A tyrosine on a helix of the target, a thioredoxin-like protein from Bilateria, is the landmark of this site: both helices of a 64-residue minibinder meet its ring. From there the site runs across neighbouring strands to a loop bearing a proline and a histidine.

Target sequence: MSLFLPKLSSKKDIDEAIKSVAEKVLVLRFGRDEDSVCLQIDEILSKTAHDLSNMASIYLVDVDSAPVYSRYFDISFIPSTVFFFNGQHMKVDYGSPDHTKFVGSFKSKQDFMDLIEVIYRGAMRGKLIVQSPIDPRNIPKYDLLYHDI

Starting binder: DNDLLIRIWAQRIKTELIKFAEIMREIEESTDGKEREELIKYAKEFEKIIIRHKEKYKELLEEN

Predicted starting complex, target first:
Amino acid sequence: MSLFLPKLSSKKDIDEAIKSVAEKVLVLRFGRDEDSVCLQIDEILSKTAHDLSNMASIYLVDVDSAPVYSRYFDISFIPSTVFFFNGQHMKVDYGSPDHTKFVGSFKSKQDFMDLIEVIYRGAMRGKLIVQSPIDPRNIPKYDLLYHDI
Amino acid sequence: DNDLLIRIWAQRIKTELIKFAEIMREIEESTDGKEREELIKYAKEFEKIIIRHKEKYKELLEEN
Repeated sequence: MSLFLPKLSSKKDIDEAIKSVAEKVLVLRFGRDEDSVCLQIDEILSKTAHDLSNMASIYLVDVDSAPVYSRYFDISFIPSTVFFFNGQHMKVDYGSPDHTKFVGSFKSKQDFMDLIEVIYRGAMRGKLIVQSPIDPRNIPKYDLLYHDI
Repeated sequence: DNDLLIRIWAQRIKTELIKFAEIMREIEESTDGKEREELIKYAKEFEKIIIRHKEKYKELLEEN
């Protein structure tokens, strides 16, 4: 059910979104719509999109549709969510050394909304990396051996 | 073309190097042995990520 969130289906579409979304956090969820964890995060994304619309634009990306992005963001697990602001990649320190993406699903809608607010406020102040407001114990763990799984 | 990705990666590496330097200063200034050990562990893992990103950036440049 993708009628609630728009989708980007190519490198060209992703490039255009990065270039054109201004003064909002661009949220790109890489994954597959039928994946069980993607369904979990997509529910949170769709239920919060309206309330966040002044701070964020949220898009779903099929991980197989833009292999250049999957390769260069090391998308080894789905879902992986990447953030941009005014054409700049927004990094987030979740308490682990990979600041380039959020892997997995959020525990709650509030965790996602808090994260977007911190990214947005940091970006408006010119920051390119921010500290996650989410309790580190609630951050999904994955193998950090930096490899293709 | 990959011009956007090249710009994004260049800025990522610059940002990560600045943060790495901040962590190294925190290690130098730390007086608590346990806190210092945790910072060193974090810094080592972060350095591996930075090295990986430099390699990806080189690959990206070579493909253009």

All structures and binding outcomes here come from computation, and none has been measured. Each trial changes the current lead, which at first is the starting binder, and is compared with it.

## Trial 1: F46L+E59K+E63M

Against the target, the F46L+E59K+E63M form is predicted to perform far worse than the current lead. On binder helix 2, Phe46 rests on target Pro97 and His99, while Glu59 and Glu63 form salt bridges with target Arg71. The variant has no reliable pose, so its contacts are unknown. Losing the ring and both negative charges could each hurt, as could placing a lysine near Arg71.

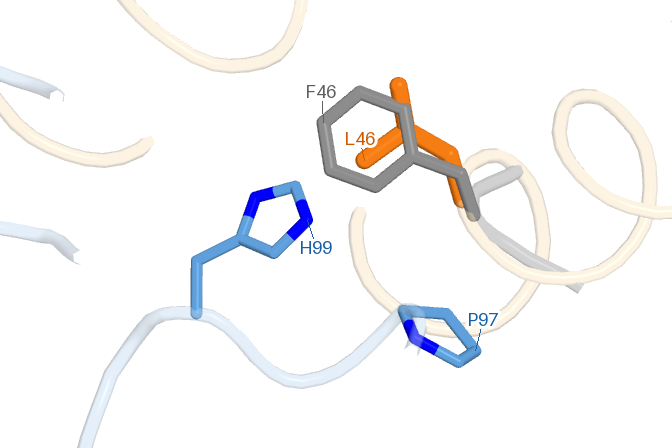
F46L laid onto the earlier pose, with the old side chain gray, the new one orange, and target Pro97 and His99 blue. Each close-up shows one of several predicted models, with close polar atoms joined by dashes; the description keeps to bonds found in a majority of the models.

## Trial 2: I8R+R12L+Y42D

With I8R+R12L+Y42D, the binder ends up with far worse modelled binding. In the current lead, Ile8 on helix 1 touches target Phe84, and binder Arg12 lies against target Phe73 and Thr100. Tyr42 on helix 2 hydrogen-bonds to target Asp93 and His99. The variant cannot be placed with confidence, but a charge beside Phe84 and an acid facing Asp93 are both plausible liabilities.

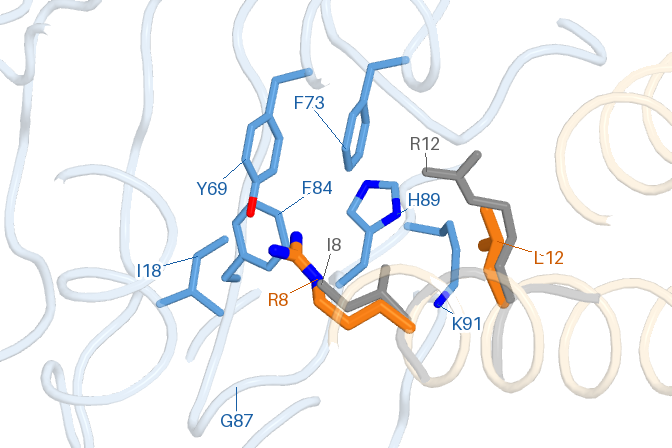
I8R and R12L laid onto the earlier pose, near target Phe73, Phe84 and His89.

## Trial 3: Y42Q

Y42Q seems to diminish predicted affinity sharply, and leaves the pose uncertain. This single change isolates binder Tyr42, which lies against target Ser96 as well as bonding to Asp93 and His99. Glutamine can also form hydrogen bonds, so the result suggests that tyrosine's reach and rigid ring matter.

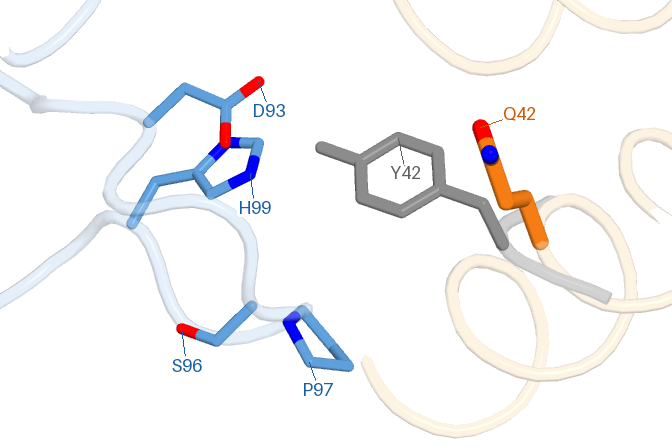
Y42Q beside target Asp93, Ser96, Pro97 and His99.

## Trial 4: F46Q

The F46Q form is computed to perform far worse than the current lead, with no dependable pose. Aromatic rings stack well on proline and histidine, and binder Phe46 meets both at target Pro97 and His99. A flexible, polar amide is probably a poor substitute for that flat face.

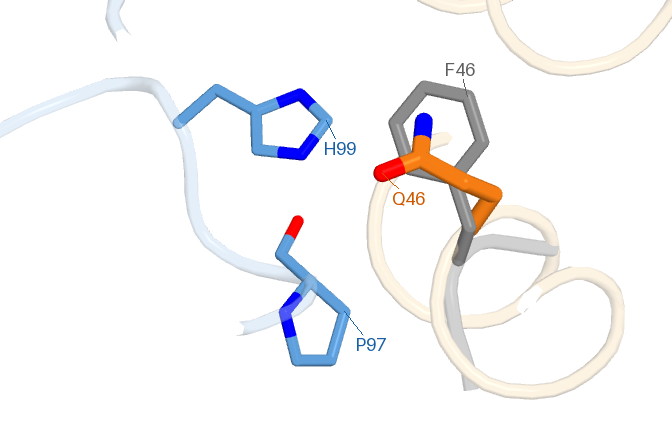
F46Q laid onto the earlier pose, next to target Pro97 and His99.

## Trial 5: T15A+Y42K+K56Q

As for T15A+Y42K+K56Q, the binder is expected to bind far worse. Alanine trims binder Thr15, which touches target Lys91 and Ile129. Binder Lys56 lies on target Tyr72, pairs with Asp74 and bonds to the backbone of Arg71, despite their like charges. No trustworthy pose shows what survives. Given trial 3, losing binder Tyr42 may be explanation enough.

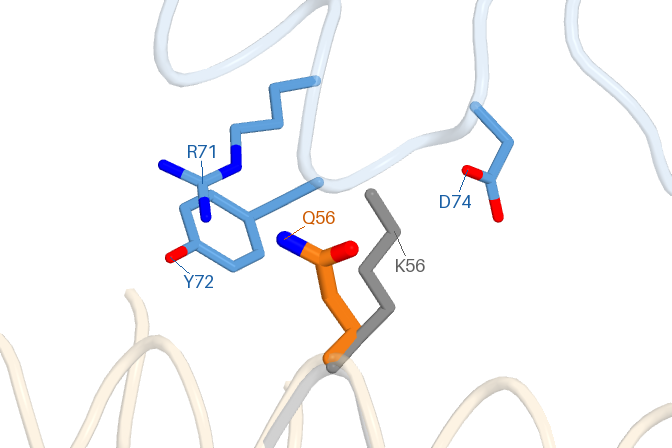
K56Q laid onto the earlier pose, among target Arg71, Tyr72 and Asp74.

## Trial 6: L4P+F46W

L4P+F46W appears to diminish modelled affinity. Binder Leu4, early in helix 1, nestles against Asp15, Ile18 and Lys19 on a target helix. Proline has less reach and can distort a helix, while tryptophan may be too bulky for target Pro97 and His99. With the variant's pose unresolved, neither change can be singled out.

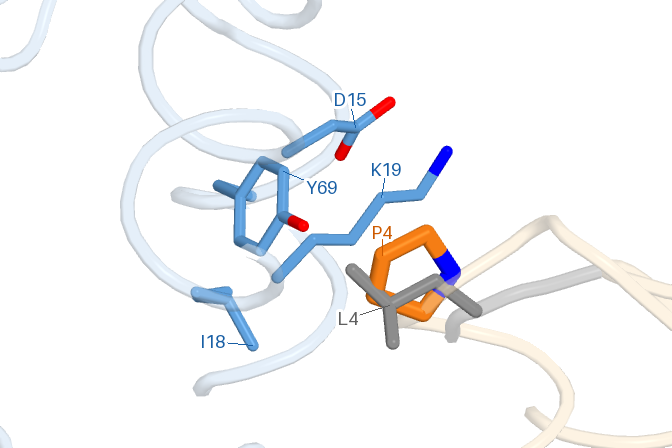
L4P near target Asp15, Ile18, Lys19 and Tyr69.

## Trial 7: N2F+L4R

Against the target, N2F+L4R is predicted to fare far worse than the current lead. Binder Asn2, in the opening loop, only grazes target Lys11 and Val68. Replacing binder Leu4 with arginine would bring a positive charge toward target Ile18 and Lys19. That looks unfavorable, but the pose is uncertain and the new phenylalanine may contribute.

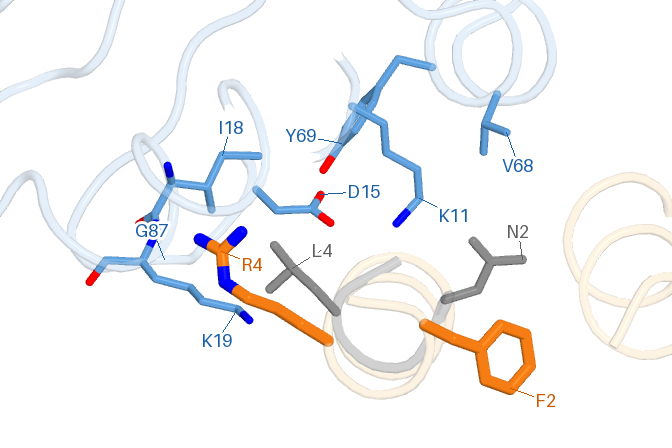
L4R and N2F laid onto the earlier pose, near target Lys11, Ile18, Lys19 and Val68.

## Trial 8: D1H+R7Y+Q11W

With D1H+R7Y+Q11W, computed binding ends up far worse. Binder Asp1 makes a backbone hydrogen bond to target Lys11, and binder Arg7 bonds to the backbone of target Gly87. Binder Gln11 bonds to target Gln88 while touching Leu128. The model cannot settle on a pose; large rings at positions 7 and 11 may break these polar links or crowd the target loop.

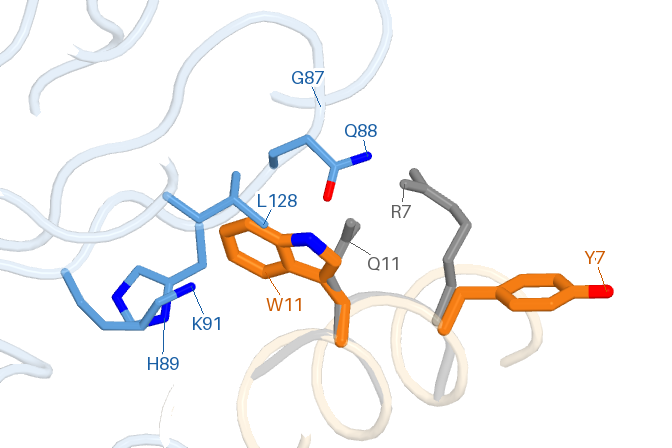
Q11W and R7Y laid onto the earlier pose, by target Gly87, Gln88 and Leu128.

## Trial 9: I8T+R12Q

I8T+R12Q seems to lower predicted affinity, so the starting binder remains the current lead. Threonine would offer target Phe84 less hydrophobic surface than isoleucine, and glutamine has less length than arginine to lay along target Phe73 and Thr100. Both explanations are tentative, since the variant's placement is unclear.

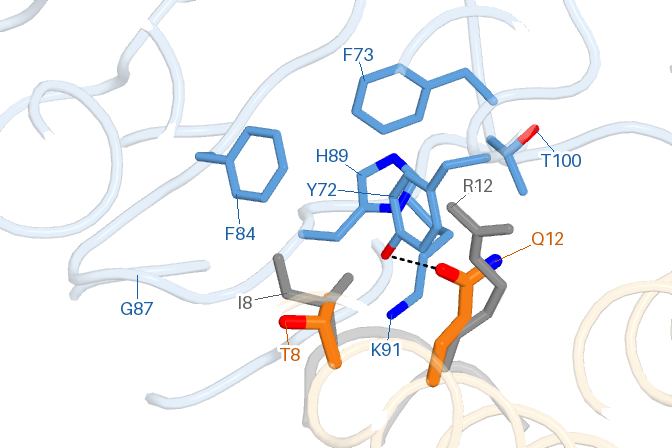
R12Q and I8T near target Phe73, Phe84 and Thr100.

## Trial 10: T15V+K19Y

The T15V+K19Y form is predicted to perform far better than the current lead, and takes its place. On helix 1, Val15 keeps threonine's contacts with target Lys91 and Ile129 and adds Leu128, as suits a methyl replacing a hydroxyl. Binder Tyr19 gives up lysine's salt bridge to target Asp93, but lies against that residue and hydrogen-bonds to it and Gln131, still touching His99 and Ile129. A closer fit to these strands probably explains the gain, though the credit cannot be divided.

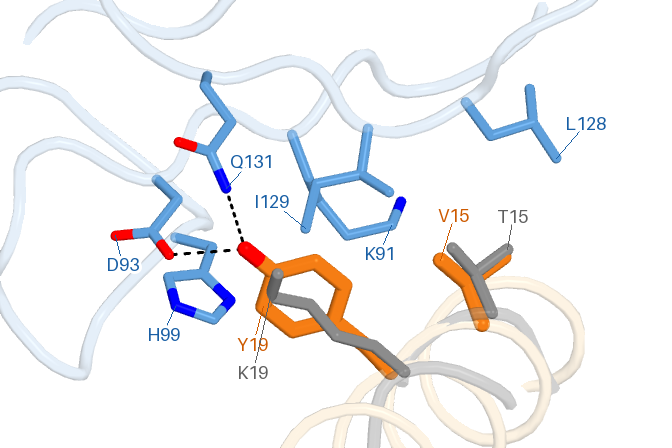
K19Y and T15V with target Asp93, His99, Leu128, Ile129 and Gln131.

## Trial 11: Y42L+I49V+R52H

As for Y42L+I49V+R52H, the binder ends up binding worse in the model. Binder Leu42 makes no lasting contact, forfeiting tyrosine's hydrogen bonds to target Asp93, His99 and the Ser96 backbone. Further along helix 2, Val49 keeps target Pro97 but loses Tyr146. Binder His52 turns a salt bridge with target Asp74 into a hydrogen bond. Trial 3 makes position 42 the likeliest cause.

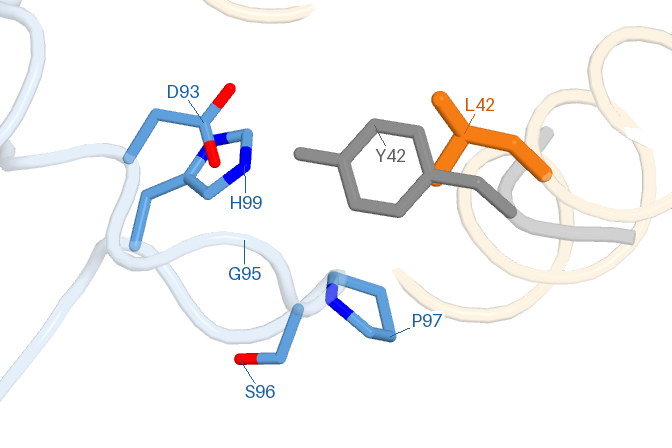
Y42L facing target Asp93, Ser96, Pro97 and His99.

## Trial 12: F46L+K48R

F46L+K48R appears to reduce computed affinity. Binder Leu46 still touches target Pro97 but no longer reaches His99. Binder Lys48 only brushes target Tyr146, and arginine there finds no stable partner. The missing ring is the more probable cause, suggesting that hydrophobicity alone is insufficient at position 46.

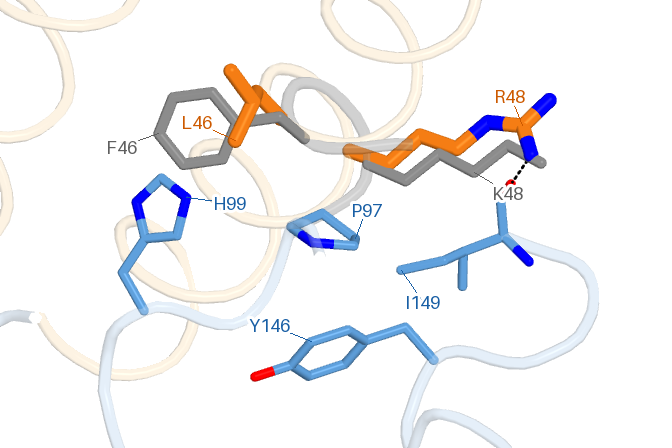
F46L and K48R with target Pro97, His99 and Tyr146.

## Trial 13: R12I+Y19M

Against the target, the R12I+Y19M form is predicted to perform on a par with the current lead, and is not carried forward. Binder Ile12 keeps target Phe73 and Lys91, exchanges Thr100 for His89 and adds a backbone hydrogen bond to Lys91. Binder Met19 stays on target His99 and Ile129 but lacks tyrosine's hydrogen bonds. Among other shifts, binder Trp9 gains target Phe73, and binder Tyr42 loses its bond to target Asp93. Gains and losses may cancel.

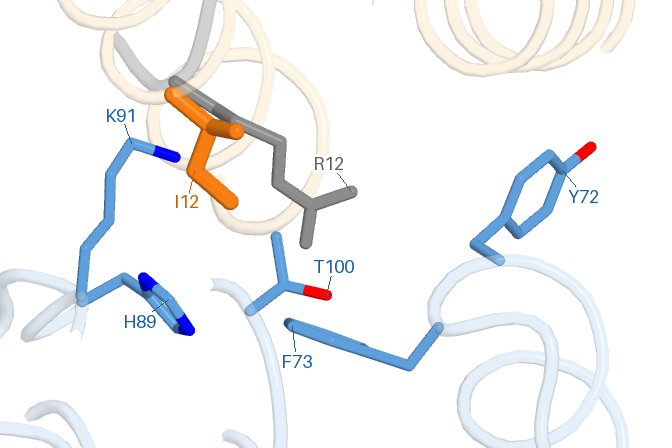
R12I among target Phe73, His89, Lys91 and Thr100.

## Trial 14: K48R+I49V

With K48R+I49V, the binder is expected to bind better, and both changes join the current lead. Binder Arg48 skims target His147 instead of Tyr146, while binder Val49 touches target Pro97 and Tyr146 just as isoleucine does. These contacts do not explain the gain. The result does strengthen the suspicion that the lost aromatic rings were the problem in trials 11 and 12.

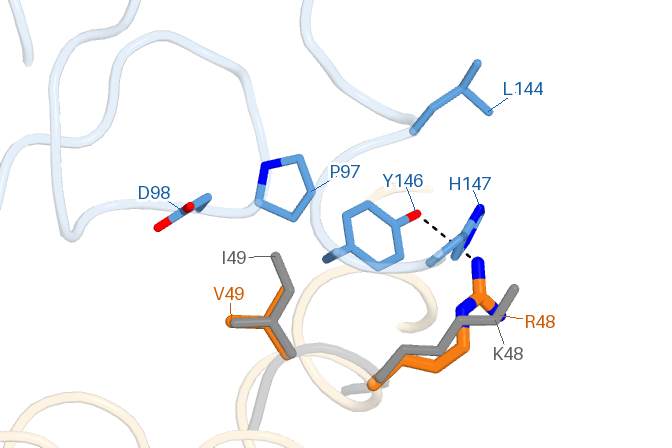
I49V and K48R near target Pro97, Tyr146 and His147.

## Trial 15: W9F

W9F seems to enhance predicted affinity, and is kept. Both rings at this helix 1 position rest on target Tyr72, and nearby, binder Leu5 loses its contact with target Val68. The gain belongs to this change alone, yet no new contact accounts for it. Perhaps a smaller side chain fits more easily beside Tyr72.

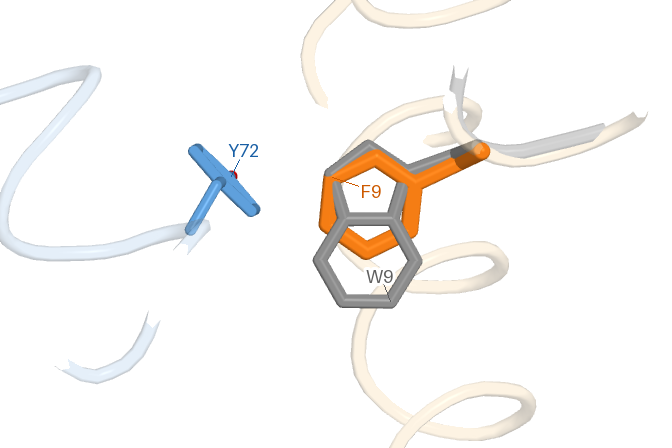
W9F against target Tyr72.

## Trial 16: L60S+E63Q

The L60S+E63Q form is computed to perform far worse than the current lead. Near the end of helix 2, Leu60 covers target Tyr72, while binder Glu63 hydrogen-bonds to that tyrosine and pairs with target Arg71. Neither replacement holds a contact. Binder Leu5, Ile8 and Phe9 make new contacts with Tyr72, and binder Asp1 loses its bond to target Lys11. Helix 1 apparently cannot compensate for releasing this end of helix 2.

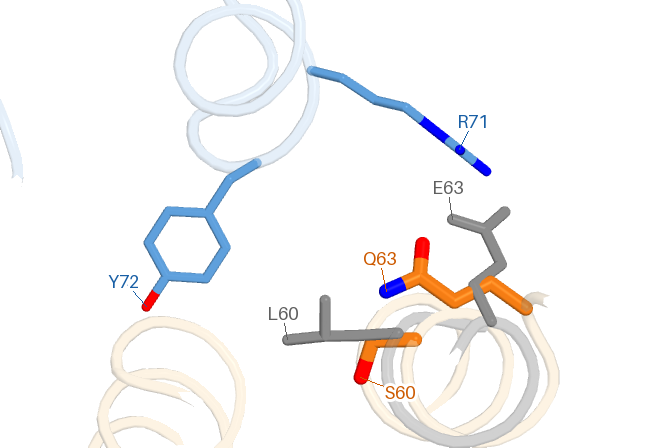
E63Q and L60S beside target Arg71 and Tyr72.

## Trial 17: D1S+F9M+R52H

As for D1S+F9M+R52H, the binder ends up with better modelled binding and becomes the current lead. Binder Ser1 preserves the backbone bond to target Lys11, and binder Met9 stays on target Tyr72. Binder His52 trades the salt bridge with target Asp74 for a hydrogen bond and packing, retaining Tyr146. Meanwhile, binder Leu5 gains target Tyr72 and Phe73, and binder Arg12 bonds to the Tyr72 backbone while ceasing to pack against target Thr100. Flexible methionine may let its neighbours settle closer, although no change is isolated.

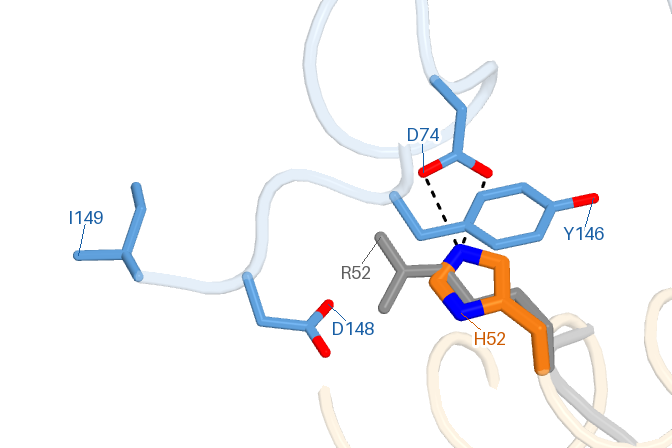
R52H with target Asp74 and Tyr146.

## The final design

The best design overall comes from trial 17. It carries D1S+W9M+T15V+K19Y+K48R+I49V+R52H and is predicted to bind far better than the starting binder, with a confidently modelled interface.

Final sequence: SNDLLIRIMAQRIKVELIYFAEIMREIEESTDGKEREELIKYAKEFERVIIHHKEKYKELLEEN

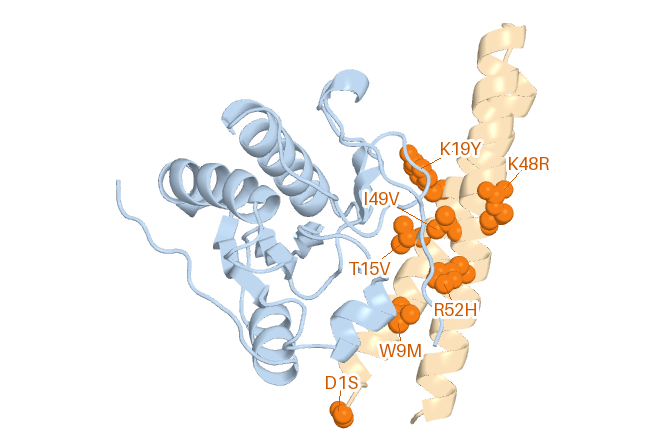
The whole final complex, with the target pale blue, the binder pale orange and side chains that differ from the start as orange spheres.

## What this target wants

At the target surface around Asp93, Pro97 and His99, the predictions favor tyrosine at binder position 42 for hydrogen bonding and phenylalanine at 46 for stacking. Single changes support both. Beside target Ile129, they favor a small hydrophobic valine at binder position 15 together with tyrosine at 19.

Around target Tyr72, they favor a hydrophobic side chain smaller than tryptophan at binder position 9, leucine at 60, and glutamates at 59 and 63 facing target Arg71. The evidence for 59, 60 and 63 comes from combined changes, as does the case for keeping binder Leu4 and Ile8 hydrophobic and Arg7 and Gln11 polar. Binder positions 1, 48, 49 and 52 allow some variation, and isoleucine at 12 is tolerated alongside methionine at 19.

The predictions argue most directly against replacing the rings at binder positions 42 and 46. They also disfavor designs that put charge at 4 or 8, or that remove the grip of helix 2 on target Arg71 and Tyr72.